Q: The target is an AAA family ATPase from Pseudactinotalea: MQMRYVLGAPGVGKSTVLPLLTERLPGWVVLDWDWLMPAAMGLAGRPVREHQELWQPYAELVRSVLSGLGSVPVLLATVCTPQELDPGQGWPTGEWLLLDCDDEERVRRLSSRGGPEAGVLAALADAAEYRALGLPCIDTGRRDVAEVLDAVAVWARPQTMPADRA

The starting minibinder is: NEEKERLRENAFEEYIHRLRGLNRAYMRVMRELRQARRTGGSDRTEEEYEEELRSIEIEASELYEDYRAVMEALA

Computed backbone of the complex, before any changes:
């Protein structure tokens, strides 16, 4: 299975990029970590995001869906780190990409949507943590949407051998 | 108009500077809470950590309201 994980803290532009990415990756399944949350809320009787006891069951649900996809290439946009989606815990082995933008741009984007409540501080904290992971990174603050889409699609497609020597 | 734009940029730079300070405190408290959950070796309860996070969030909300007031005055 070709598995690609795209990590990005809130405010980086994932919600803009993901719907358009399917057109650039024909034959791929492009998934958002959050896409099952409305159904999970219906089953659990309460919202997943606000109830930490539901986070592990929700992750297991997502992992179960991935295990049923067979050999289809998958790109999953997530807020879970490589340590949280570890192959030793049954997650598909795959390559990781970070989408990032600087704090100023992230705050501008988040402020246009609802202001700087707990979500903004948590998003900034997540972004700082993700930067420390040392993943390949695409800066979304210096690129327009089309440039981000092209860069993600180029990264996602299978690469020829030379880059994998280390 | 150019002067107003410069003043808006200055206001945002001051806002983000102060927000970064609050964010560093927020990250420290979050890290300590995660460590306390993993080890149980903290003098503070989870509720005490959560109260500190909430206090920082209140400060961030007040900071944002001050920033918005400045931006409206410069509109």
């Amino acid at each position: 299975m070709q598995m690609r994980y795209v990590l990005g803290a809130p405010g980086v532009g994932k919600s803009t990029v993901l719907p358009l990415l399917t057109e650039r990756l024909p034959g791929w399944v492009v998934l958002d970590w959050d896409w099952l949350m409305p159904a999970a809320m219906g089953l659990a009787g309460r919202p997943v995001r606000e109830h930490q006891e539901l986070w592990q069951p929700y992750a297991e649900l997502v992992r179960s869906v991935l295990s049923g996809l067979g050999s289809v290439p998958v790109l999953l946009a997530t807020v879970c780190t490589p340590q949280e989606l570890d192959p030793g815990q049954g997650w598909p082995t795959g390559e990781w990409l970070l989408l990032d933008c600087d704090d100023e741009e992230r705050v501008r984007r988040l402020s246009s949507r609802g202001g700087p409540e707990a979500g903004v501080l948590a998003a900034l904290a997540d972004a700082a943590e993700y930067r420390a992971l040392g993943l390949p990174c695409i800066d979304t603050g210096r690129r327009d949407v089309a440039e981000v889409l092209d860069a993600v699609a180029v990264w996602a497609r299978p690469q020829t051998m030379p880059a994998d020597r280390a | 108009n150019e002067e107003k734009e410069r003043l808006r940029e200055n206001a945002f730079e001051e806002y983000i500077h102060r927000l970064r300070g609050l964010n560093r405190a927020y990250m420290r408290v979050m890290r300590e809470l995660r460590q306390a959950r993993r080890t149980g070796g903290s003098d503070r309860t989870e509720e005490e950590y959560e109260e500190e996070l909430r206090s920082i969030e209140i400060e961030a909300s007040e900071l944002y309201e001050d920033y918005r007031a400045v931006m409206e005055a410069l509109a």

A: All structures and binding outcomes discussed here are computed, not measured.

Q: What does L22I/R24E, in the binder's first helix, do?

A: Predicted binding is stronger, and this variant becomes the reference, the design to beat. Binder L22 only grazes target L121, whereas I22 packs against it. Position 24 has no lasting target contact with either side chain. A closer hydrophobic fit is a plausible cause, though the two changes are not tested separately.

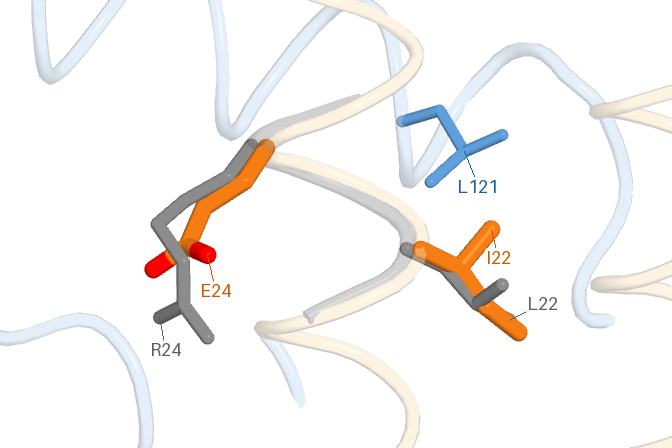
L22I/R24E beside target L121, with old side chains in gray, new ones in orange and target residues in blue. In every panel, a dashed line is a polar contact in that particular model; the text goes by what most predictions agree on, which may be fewer bonds.

Q: And L53V, in the second helix?

A: It is superior by the score and is carried forward. Neither leucine nor valine holds a contact with the target here. Elsewhere, binder Y15 gains packing against target V107, and binder R20 recovers the salt bridge to target D103 seen in the starting design, so the effect may be indirect.

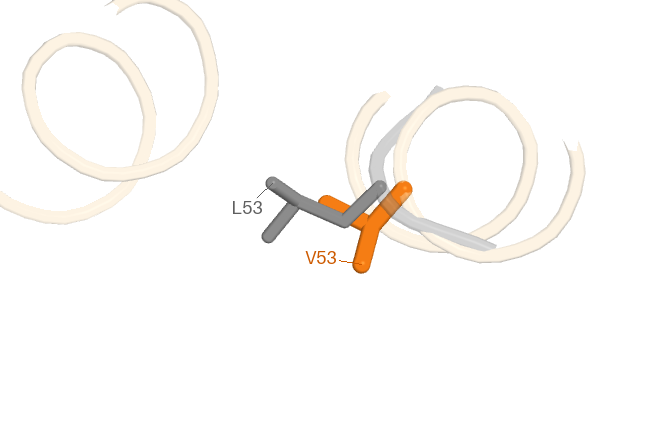
L53V, with no target residue near enough to draw.

Q: What about R20Q/N23A, in the first helix?

A: Predicted affinity is lower, so the reference stands. Binder Q20 packs against target D103 and hydrogen bonds to it, but the salt bridge is gone. Binder position 23 moves from target L121 and L124 to L124 and A125. Binder Y15 and A60 also lose their packing, and binder E13 comes near the like charge of target E104. Losing the charge pair may be the cost, but either change could contribute.

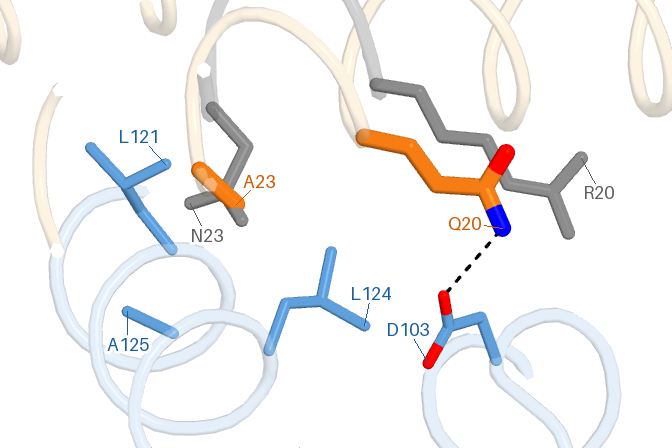
R20Q/N23A with target D103, L121, L124 and A125.

Q: How does E13K, in the same helix, fare?

A: Predicted binding is about the same, and the change is not kept. Binder E13 has no stable partner, while K13 packs against target E104 and forms a salt bridge with it. Binder Y15 loses its packing against target V107, which might offset the gain.

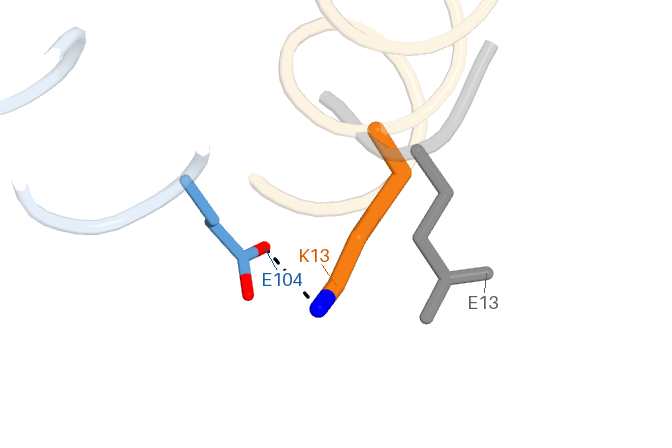
E13K with target E104.

Q: What happens with E13K/I16V/N23A, all in the first helix?

A: This variant is expected to be a stronger binder and becomes the reference. Binder K13 rests against target E104, this time without a salt bridge. The smaller V16 keeps isoleucine's contacts with target E104 and V107 and adds D103, while binder A23 again trades target L121 for A125.

Binder R20 adds packing against target D103, and binder M27 reaches target A128 and E129, although binder Y15 and A60 lose contacts. Smaller side chains may let the helix settle closer, but no single change can take the credit.

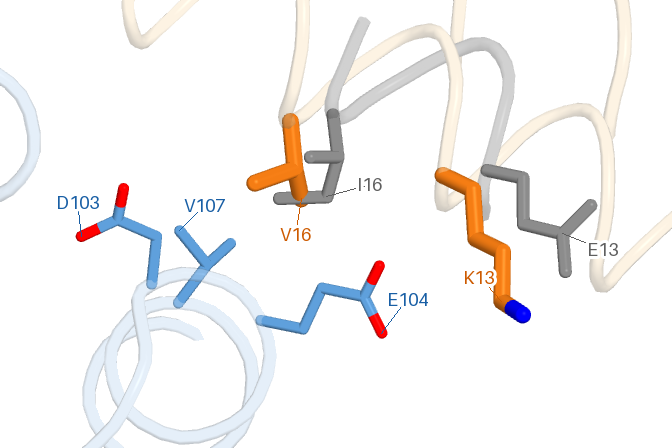
I16V and E13K with target D103, E104 and V107.

Q: And V16L/E57V, one change in each helix?

A: The pair is predicted to destabilize the complex greatly and is dropped. Binder L16 touches the same target residues as valine: D103, E104 and V107. Binder V57 packs against target A118, which E57 only brushes, and binder K13 swaps packing for a salt bridge with target E104. These contacts do not explain so large a loss.

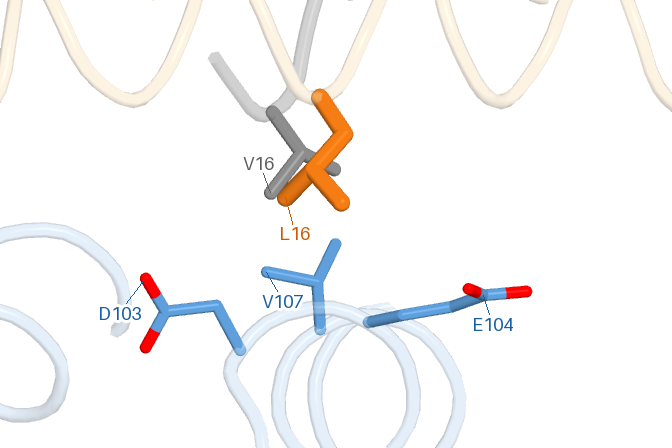
V16L with target D103, E104 and V107.

Q: What does R31V/S61A do?

A: Predicted affinity is higher, and both changes join the reference. In the first helix, R31 has no consistent target contact, whereas V31 packs against target E129. In the second, A61 lightly touches target E117, where serine has no steady contact, and binder A60 regains target L121. Small nonpolar side chains can lie against the carbon portion of a glutamate, which may help at either site.

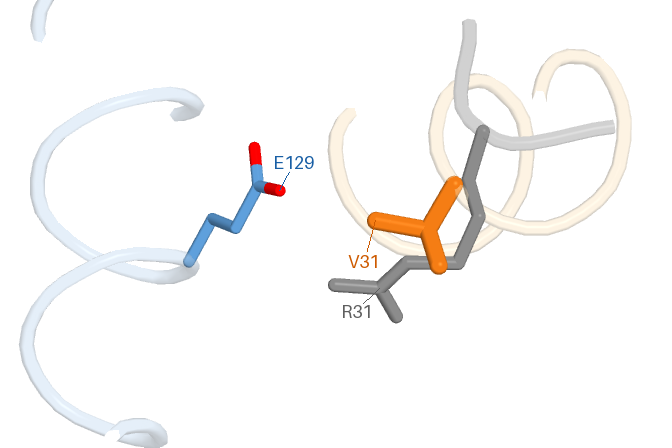
R31V with target E129.

Q: How about R20Q/Y64E?

A: Predicted binding is much weaker, so neither is kept. Binder Q20 again replaces the salt bridge to target D103 with a hydrogen bond. In the second helix, Y64 lies against target E117, a contact that E64 loses, and binder V31 loses target E129. Removing a positive charge and adding a negative one probably suits this acidic surface poorly.

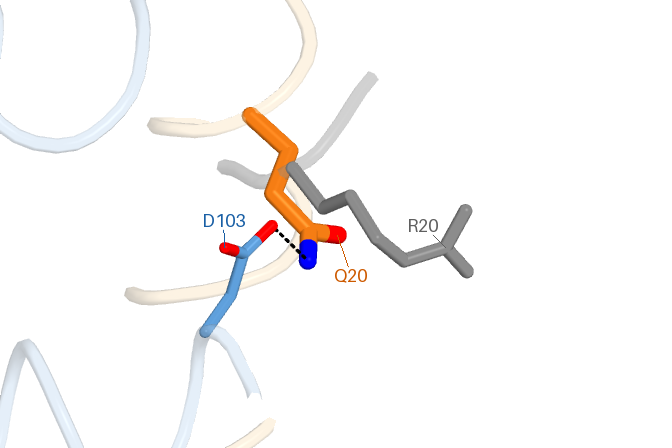
R20Q with target D103.

Q: What comes of E24R/R34Y/E57H?

A: It is far inferior by the score and is set aside. No reliable bound arrangement emerges, so its contacts are unknown. In the reference, binder R34 forms a salt bridge with target E129, while binder E24 and E57 make little or no contact. Tyrosine cannot supply that charge, which is one possible explanation.

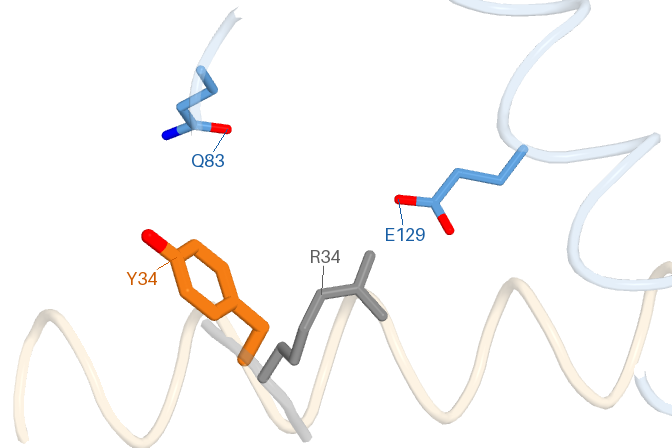
R34Y with target Q83 and E129, the variant overlaid on the reference pose.

Q: And M27N alone?

A: Predicted affinity is much lower, and methionine stays. From the first helix, M27 spans target A125, A128 and E129. N27 reaches only A125, and binder V31 also loses target E129. This patch seems to need a long, flexible, nonpolar side chain, whereas asparagine is short and polar.

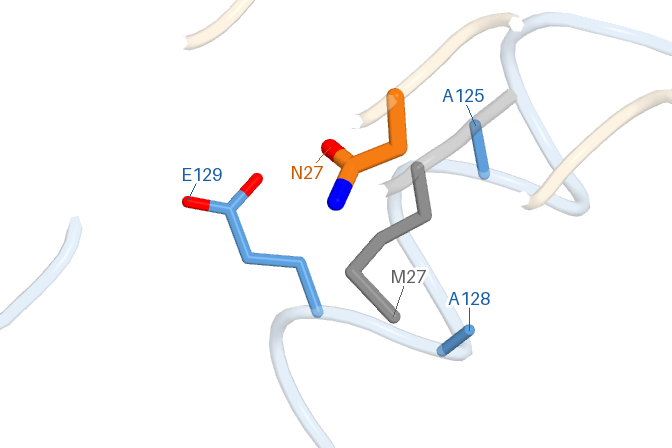
M27N with target A125, A128 and E129.

Q: What about R20Q/R54A/L74Y?

A: It is expected to be a far weaker binder, leaving the reference in place. Its position on the target is too uncertain to assign contacts. In the reference, second-helix R54 and L74 make no sustained target contact, so suspicion falls on removing the salt bridge from binder R20 to target D103. That fits the other R20Q variants, although each carries additional changes.

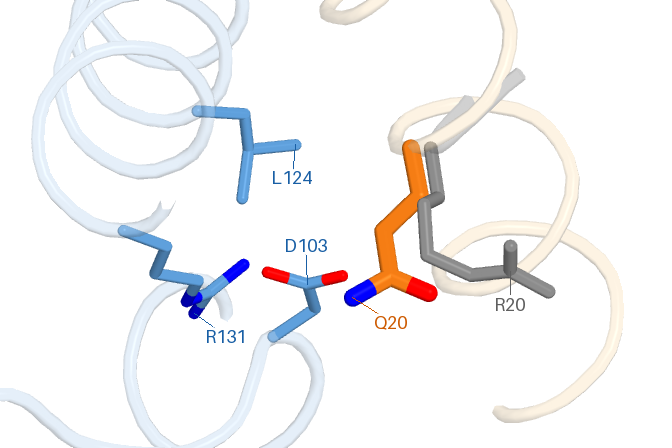
R20Q with target D103, L124 and R131, the variant overlaid on the reference pose.

Q: How does F12Q/R34Y compare?

A: Predicted binding is far weaker, and the pair is discarded. The variant cannot be placed with confidence. In the reference, binder F12 packs against target E104, V107 and R108, and binder R34 pairs with target E129. The changes may therefore loosen both ends of the first helix's binding face.

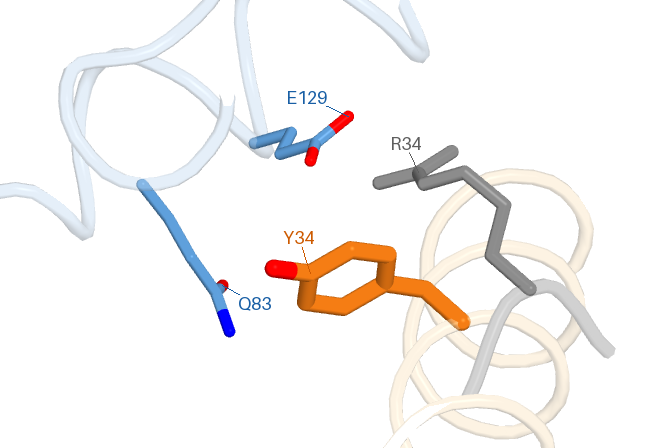
R34Y with target Q83 and E129, the variant superimposed on the reference pose.

Q: What does Y15F, in the first helix, do?

A: It is predicted to destabilize the complex severely and is not adopted. Binder Y15 only skims target V107, yet removing its hydroxyl leaves no dependable binding pose. That faint contact does not account for the result.

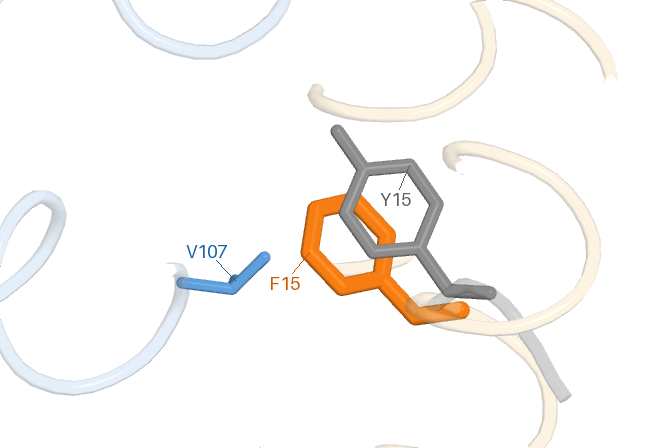
Y15F with target V107.

Q: And Y15W?

A: Predicted affinity is far lower, so tyrosine remains. The binder shifts, and W15 packs against target V29 and L69 instead of brushing V107. Binder K13 loses target E104, and binder Y64 loses target E117. Both replacements lack tyrosine's hydroxyl, so that group may matter, though its role is unclear.

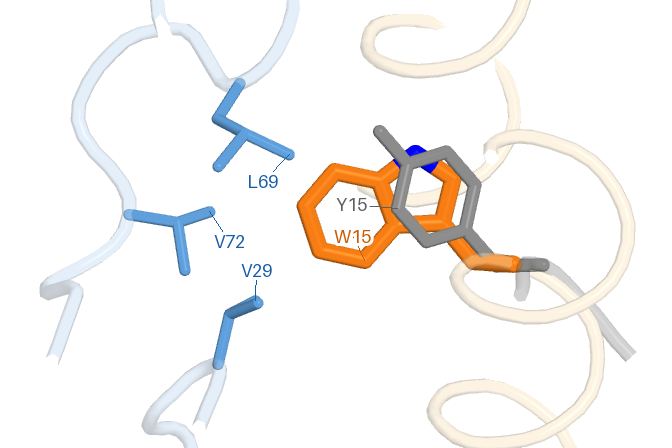
Y15W with target V29, L69 and V72, the reference binder overlaid on the new pose.

Q: What happens with F12L/A61S?

A: The variant is far inferior by the score, and the reference holds. Binder F12 packs against target E104, V107 and R108, but L12 only grazes the latter two. Binder position 61 touches target E117 lightly either way, and binder Y15 gains packing against target V107. Losing the broad aromatic ring is the likelier cause, though undoing S61A may contribute.

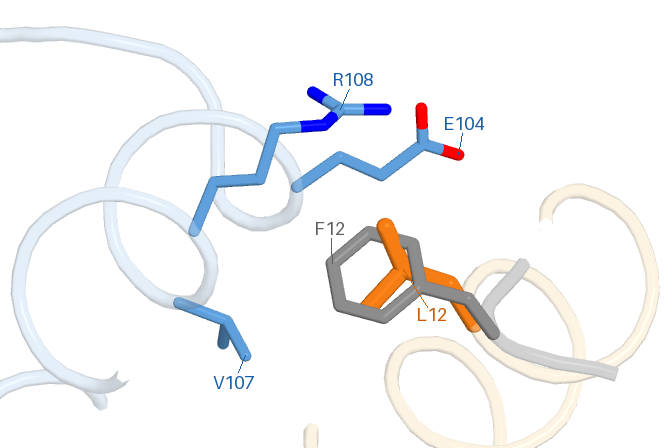
F12L with target E104, V107 and R108.

Q: Which design is best overall?

A: The one carrying E13K/I16V/L22I/N23A/R24E/R31V/L53V/S61A. Its predicted binding is much stronger than the starting design's, and its interface is modelled with confidence.

Its sequence is: NEEKERLRENAFKEYVHRLRGIAEAYMRVMVELRQARRTGGSDRTEEEYEEEVRSIEIEAAELYEDYRAVMEALA

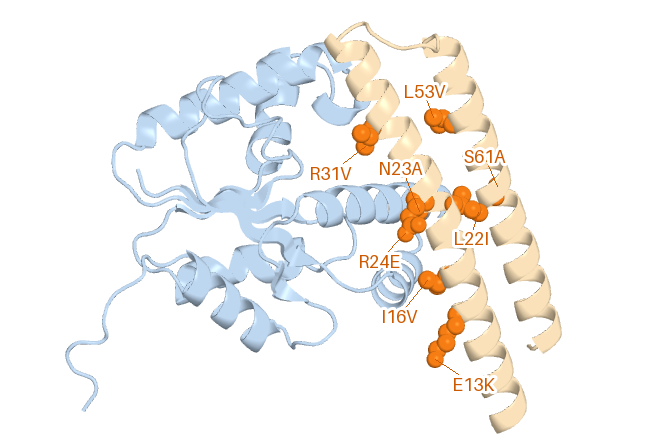
The whole final complex, with the target in pale blue, the binder in pale orange and side chains that differ from the start as orange spheres.

Q: What does this target want from a binder?

A: The predictions favor a helix with a nonpolar face and well-placed positive charges. Binder L19, I22, A23, Y26 and the long M27 cover target L121, A122, L124, A125 and A128, while aromatic F12 and compact V16 cover the area around target V107. Binder R20 and R34 pair with target D103 and E129, and binder K13 and V31 rest against target E104 and E129. From the second helix, small A60 meets target L121 and aromatic Y64 meets target E117.

The clearest warnings, from single changes, are against asparagine at binder position 27 and against swapping Y15 for another aromatic residue. Combined changes suggest also keeping binder F12, R20, R34 and Y64, and avoiding V16L/E57V. An extra salt bridge does not by itself guarantee stronger predicted binding.